User: How does a small helical binder grip a surface of strands and loops where greasy side chains lie among acidic and basic ones? My target is a Pseudomonas transmembrane protein, possibly just one domain of it.

Target: MNLSRVVCLLAMLTVTGHVFAQTSSCPKPADIKQYRMDKGGYHYVADGPLDQKWAGENETAKELRMASLEFTAANYKPINDERNSMPAVICDYSGAGDDAVRLVLKPVHQFSHAPNTFWEANYCKANDNLKCMFNHQ

Starting minibinder: GDDPDDFWSFYFSDDYDRAIERAQKAFRLFKRYRESGDEEIRQELLAEIRGMTEDDLRILLLYGYGENGKYDDVREEIEEALSQ

Folding the sequences together gives this model.
């Protein structure tokens, strides 16, 4: 195996690797953790792709009944002027009474719909988070 | 509708964007430190922590919550930074 052939193969792999997407979904409700903040209120967190976290906060909410949470929708938020400098995906959950959780993952680069999902442009309404999967880098 | 900026204004702010960039960098440094035991990486991580605001540190803690990348090796430094 000579060096020129190895270089060509590596160059082809790096080009394809730079555009290689991965597929992610909003966290399933059981994977969301509720965590009390020192300043009061609660954080909501779940593991995300690429060493990222889905994160949400409810500074005024009481402790939620996490077992009752159900996924309701996802939203892709592209870069929008100076206020939103990172593209994001937002996941919404509803629970008992007025219980609600909203999680944000950012940045989400090169967002696109995954196949067999309910995405309509930047919005996905479903009761199953797997119907709102998306591709990204 | 559900305008995220109206409901979660902090999560769509420059302060949050800066905090998650810092938290992701620090979290990756912590994982590298746990894998290698390299003291130079630990010192780089501590320098990042020392430069964090209170909001930065709170987001950093979220990155460690429920994660195998707990910040045990630098917990005292994080707690000291939060107390100031």
């Amino acid at each position: 195996m000579n060096l020129s052939r190895v270089v060509c193969l590596l160059a082809m792999l790096t080009v394809t690797g730079h555009v290689f997407a991965q597929t992610s979904s909003c966290p399933k409700p059981a994977d969301i953790k509720q965590y009390r903040m020192d300043k009061g209120g609660y954080h909501y967190v779940a593991d995300g792709p690429l060493d990222q976290k889905w994160a949400g906060e409810n500074e005024t909410a009481k402790e939620l009944r996490m077992a009752s949470l159900e996924f309701t929708a996802a939203n892709y938020k592209p870069i929008n002027d100076e206020r939103n400098s990172m593209p994001a995906v937002i996941c919404d959950y509803s629970g008992a009474g007025d219980d609600a959780v909203r999680l944000v993952l950012k940045p989400v680069h090169q967002f696109s719909h995954a196949p067999n999902t309910f995405w309509e442009a930047n919005y996905c309404k479903a009761n199953d988070n797997l119907k709102c999967m998306f591709n990204h880098q | 509708g559900d305008d995220p900026d109206d409901f979660w204004s902090f999560y769509f702010s420059d302060d949050y964007d800066r905090a998650i960039e810092r938290a992701q960098k620090a979290f990756r440094l912590f994982k590298r430190y746990r894998e290698s035991g390299d003291e130079e990486i630990r010192q780089e991580l501590l320098a990042e922590i020392r430069g964090m605001t209170e909001d930065d540190l709170r987001i950093l803690l979220l990155y460690g919550y429920g994660e195998n990348g707990k910040y045990d090796d630098v917990r005292e430094e994080i707690e000291e930074a939060l107390s100031q």

Expert: It has to repay the cost of stripping water from that surface. Here binder W8, Y11 and F12 lie against the strands, helix 2 supplies salt bridges, and helix 4 adds packing. These structures and all the binding effects are computed, not measured, and may be mistaken.

User: Binder Y63, in helix 4, rests against target Q52 and K53. Imagine a mutant differing only by Y63F. How does its affinity compare?

Expert: Predicted affinity is roughly unchanged, so the starting design remains the running best. Phenylalanine meets the same two residues, suggesting that the hydroxyl adds little.

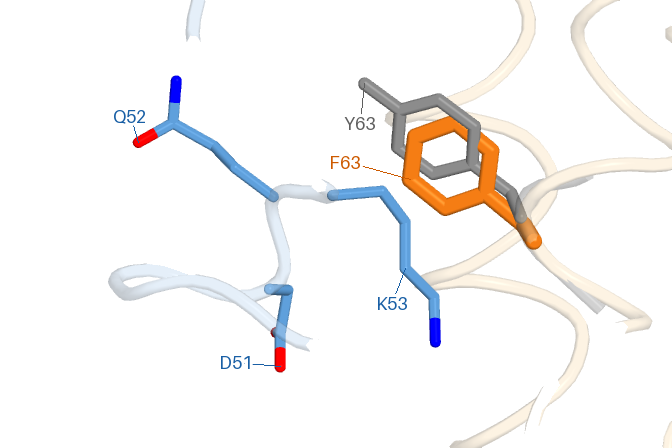
Y63F beside target D51, Q52 and K53, with the old side chain gray, the new one orange and target residues blue. Throughout, dashed lines are the polar contacts of just the one model drawn; some don't hold up in repeat predictions, and the text doesn't count them.

User: Binder D17, in helix 2, hydrogen-bonds to target S85, touches M86 and pairs with K106. Binder L62, in helix 4, contacts target Y35 and H43. If I introduce D17E and L62I, does binding go down?

Expert: Yes, predicted binding drops. The glutamate keeps the same partners, while the isoleucine trades target Y35 for V45. The contacts don't explain the loss, and either mutation could be responsible.

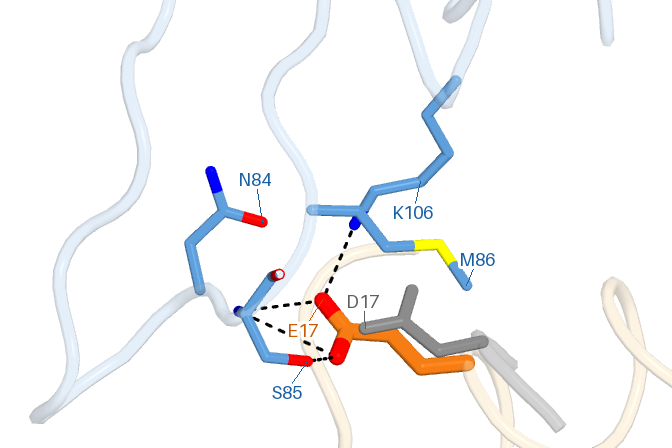
D17E with target N84, S85, M86 and K106.

User: Binder L61, in helix 4, grazes target Y35. Rate L61Y: helps, hurts, or neutral?

Expert: It hurts in the prediction. Tyrosine finds no lasting partner, and binder R28 loses its hydrogen bond to the target L50 backbone. The bulkier ring may disturb how the helices sit.

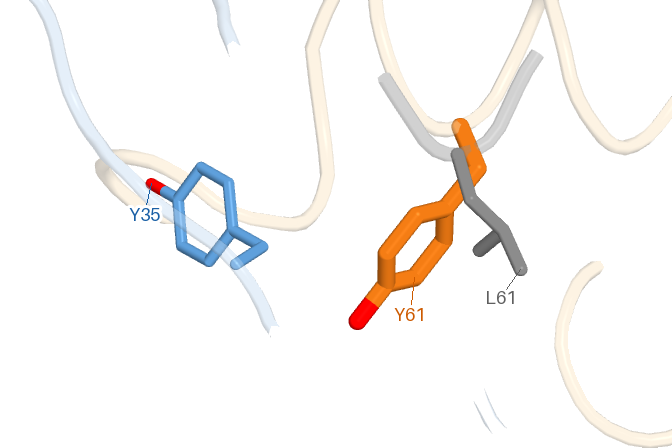
L61Y with target Y35.

User: Binder F10, in helix 1, brushes target E57, and binder R58, in helix 4, has no stable contact. How does a mutant with F10L and R58W compare?

Expert: Its computed affinity is lower. Leucine still skims target E57 and tryptophan reaches target M37, but binder R28 loses its salt bridge to target D51. The new packing may not cover that loss, though the two mutations' effects can't be separated.

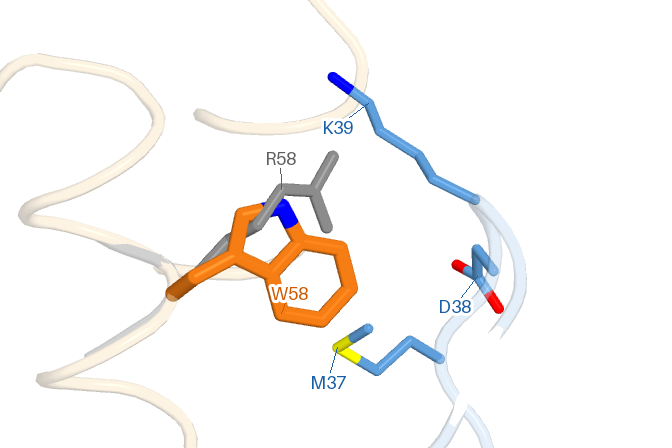
R58W with target M37, D38 and K39.

User: Binder I20, in helix 2, lies against target M86 and K106. Does I20V weaken binding?

Expert: No, modelled binding holds steady, and the running best stays. The shorter valine only grazes target K106. New contacts may compensate: binder Q24 bonds to that lysine's backbone, and binder Y65 meets target H43.

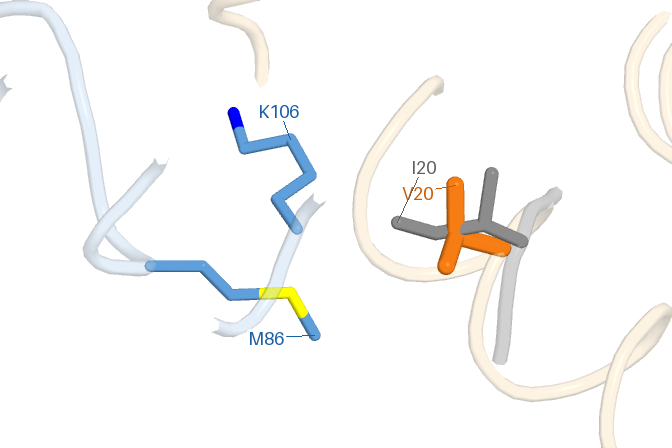
I20V with target M86 and K106.

User: Binder K31, in helix 2, forms a salt bridge with target D51. Does K31M help, hurt, or do neither?

Expert: It is predicted to hurt. Methionine has similar reach but no charge and makes no lasting contact, so the ion pair probably matters.

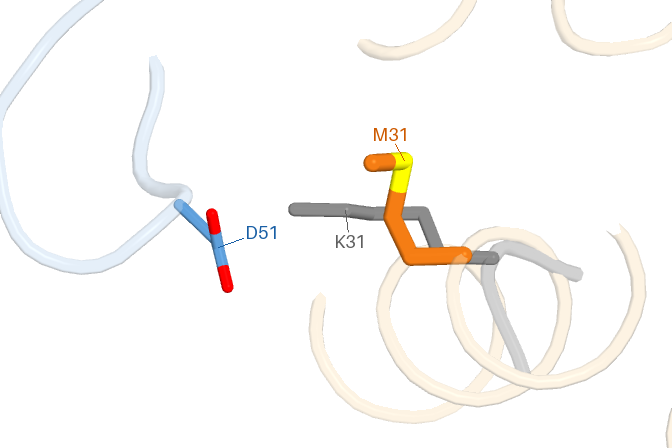
K31M with target D51.

User: Binder S13, in the loop after helix 1, lightly touches target R83. What happens to affinity with S13I?

Expert: Expected affinity is lower. Isoleucine reaches target I90 and bonds through its backbone to target K106, but the binder shifts. Despite other new polar contacts, binder F12 leaves target I90, and binder Y11 loses its contacts with target G56 and K106. Displacing those aromatics may outweigh the gains.

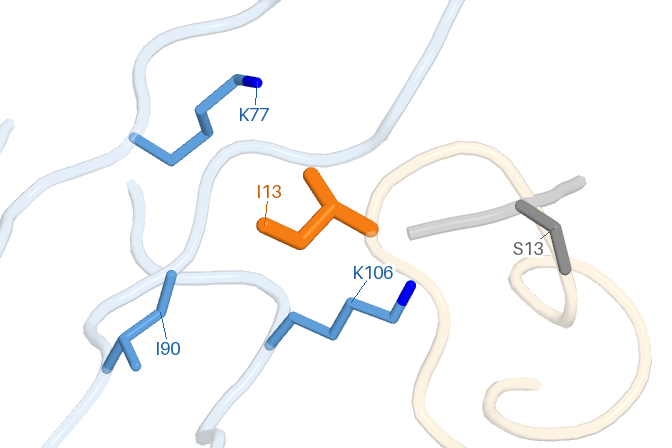
S13I with target K77, I90 and K106, the old binder laid onto the new pose.

User: Back to binder Y63, against target Q52 and K53. If I introduce Y63Q, does binding fall?

Expert: Yes, it is predicted to fall. Glutamine exchanges the packing for a hydrogen bond to the target K53 backbone, and binder R28 loses its bonds to target L50 and D51. Since phenylalanine is tolerated, the ring seems to be the useful part.

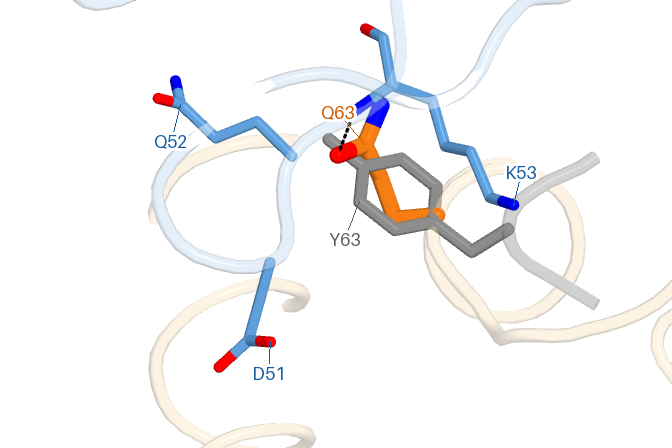
Y63Q with target D51, Q52 and K53.

User: Binder D6, in helix 1, has no regular partner. Binder Q24, in helix 2, skims target D51, Q52, K106 and P107. How do you rate D6S with Q24R?

Expert: The pair helps predicted binding and gives the new running best. Serine hydrogen-bonds to target E57, where aspartate would face a like charge. Arginine lies along target L50, D51 and Q52 and bonds to the L50 backbone. The binder shifts, bringing its F7 and W8 onto target I90. Either mutation, or both, could supply the gain.

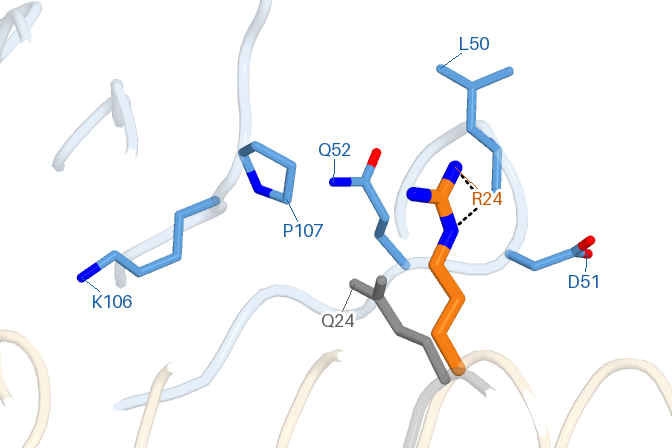
Q24R with target L50, D51, Q52, K106 and P107.

User: Binder K70, in the loop after helix 4, sits near target K53. Imagine the running best with only K70I added. How does it compare?

Expert: Predicted affinity is higher, so K70I is carried forward with D6S and Q24R. Isoleucine has no persistent target contact, so the benefit probably comes from removing repulsion between the lysines.

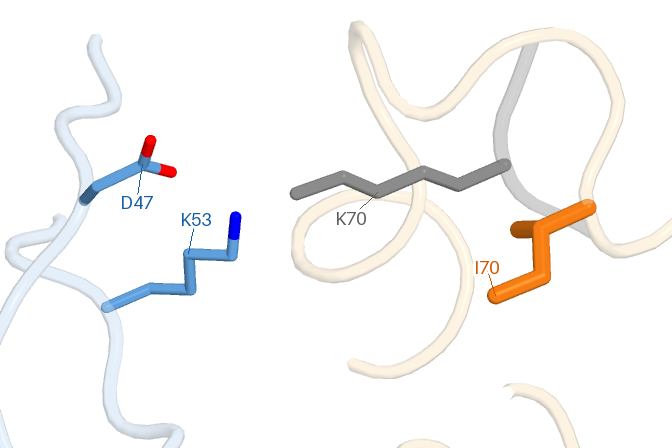
K70I with target D47 and K53.

User: In the same loop, binder E67 is near target D47 and now pairs with target K53. Does binding go down with E67L?

Expert: Yes, computed binding drops sharply. Leucine finds no partner, binder F27 comes off target K53, and binder R24 and R28 each lose a contact with target L50. The salt bridge appears to be worth much more than relief from the nearby acid.

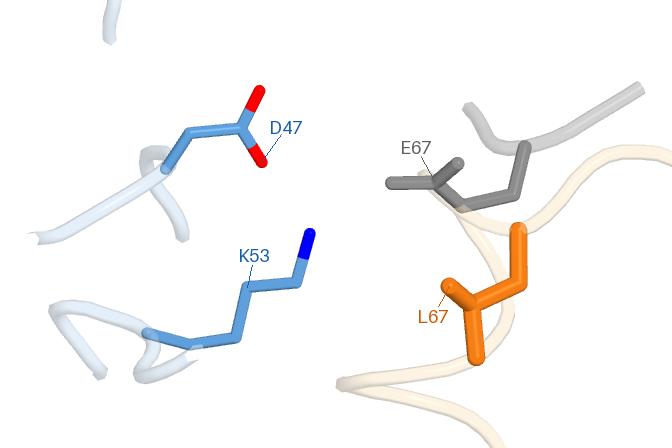
E67L with target D47 and K53.

User: Binder R28, in helix 2, bonds to the target L50 backbone and both touches and ion-pairs with target D51. Is R28M helpful, harmful, or neutral?

Expert: Very harmful, by prediction. Methionine still leans on target D51 but makes neither polar interaction, which points to arginine's charged, hydrogen-bonding tip as the important feature.

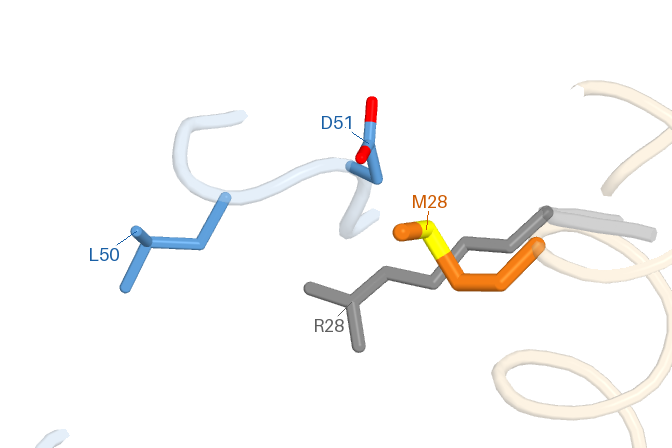
R28M with target L50 and D51.

User: Binder R22, in helix 2, makes no sustained contact, while binder R24 engages target L50, D51 and Q52. How does affinity compare with R22K and R24Q?

Expert: It is modelled as far lower. Lysine is likewise unengaged, and glutamine returns to glancing contacts without the backbone bond. Losing binder R24 is the likelier cause, although this mutant doesn't isolate it.

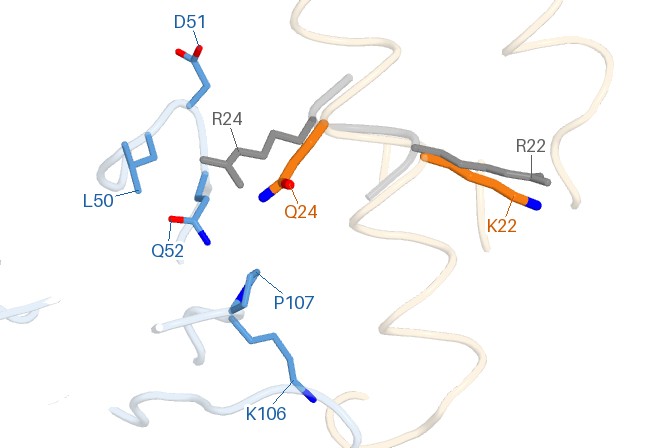
R24Q and R22K with target L50, D51, Q52, K106 and P107.

User: Binder F12, just past helix 1, nestles among target K77, N84, A88, I90 and V104. If I introduce F12S, is binding reduced?

Expert: Yes, the predicted loss is large. Serine merely brushes target R83, S85 and K106. It is presumably too small and polar to cover the greasy patch beneath the ring.

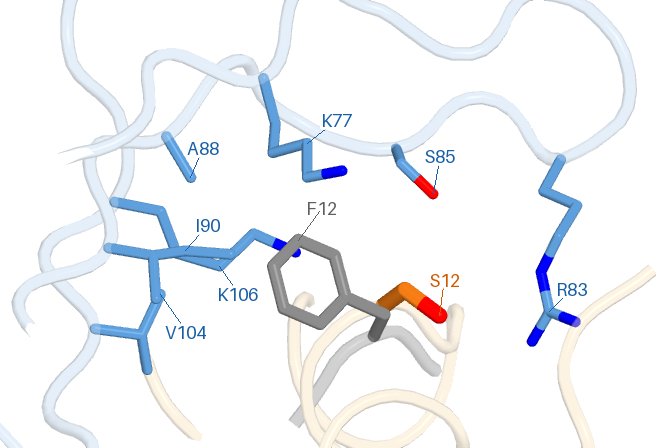
F12S with target K77, R83, S85, A88, I90, V104 and K106.

User: With binder F12 on that patch and binder R28 holding target L50 and D51, how do you rate F12V plus R28E?

Expert: It hurts predicted binding severely. No reliable bound arrangement emerges, so there are no contacts to read. Valine plausibly underfills the patch and glutamate may repel target D51, but their shares are unknown.

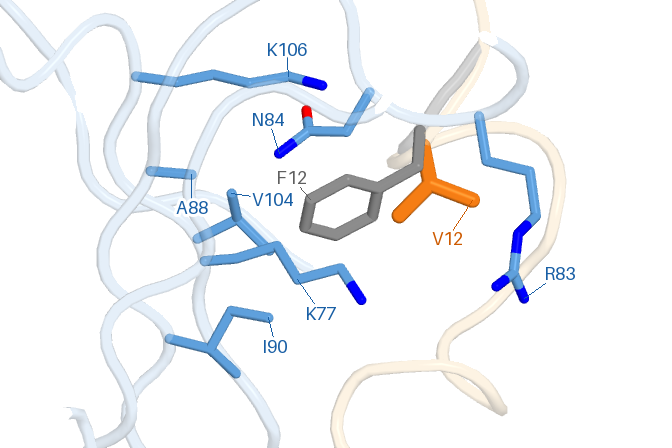
F12V with target K77, R83, N84, A88, I90, V104 and K106.

User: In the running best, binder I20 touches target M86 and K106. How does I20V compare in this background?

Expert: Predicted affinity is higher, making this mutant the running best. Valine keeps target M86. Binder D17 and Y63 gain hydrogen bonds to the backbones of target S85 and K53 respectively, and binder F7 swaps target E57 for L103. Since I20V is neutral in the starting design, the smaller side chain may pay off only once the binder has shifted.

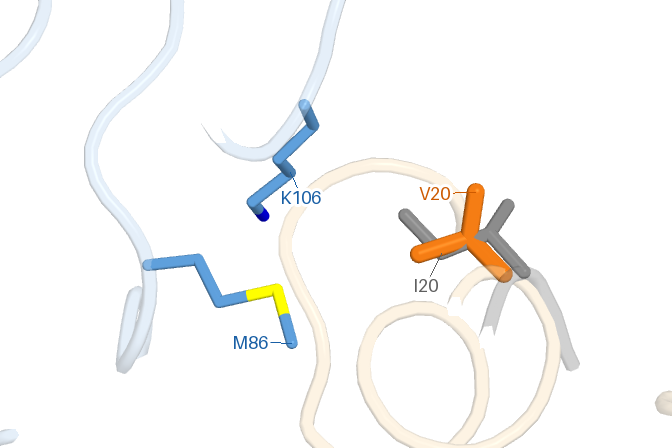
I20V with target M86 and K106.

User: Which design comes out best overall?

Expert: The one carrying D6S, I20V, Q24R and K70I. It is predicted to bind far better than the start, with a confidently modelled interface.

Final design: GDDPDSFWSFYFSDDYDRAVERARKAFRLFKRYRESGDEEIRQELLAEIRGMTEDDLRILLLYGYGENGIYDDVREEIEEALSQ

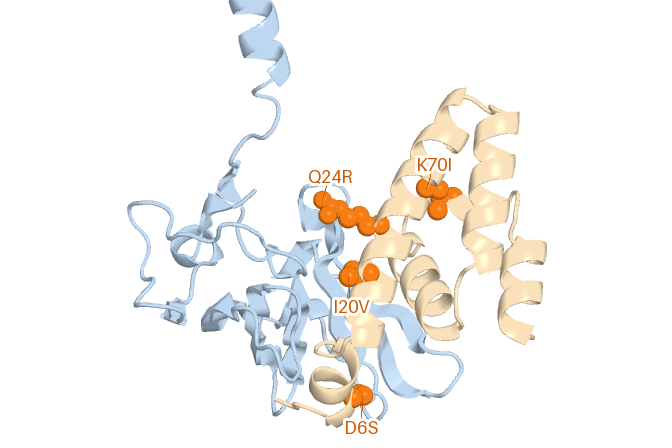
The final complex, with the target pale blue, the binder pale orange and side chains that differ from the start as orange spheres.

User: What does this target want from a binder?

Expert: The predictions favor aromatic cover over the strands around target I90 and V104. Binder F7, W8, Y11 and F12 provide it, though only F12 is probed by mutation. A ring at binder position 63, tyrosine or phenylalanine, suits target Q52 and K53.

They also favor matched charges: binder R24, R28 and K31 around target L50 and D51, binder E67 opposite target K53, and an uncharged residue at binder position 70. Binder D17 pairs with target K106 in the final model. Serine at binder position 6 is favored alongside R24, and valine at 20 once the other retained mutations are present.

They argue against shrinking binder F12, stripping the charge from its salt-bridging residues, or adding bulk at marginal positions such as 13 and 61, where it can unsettle existing contacts.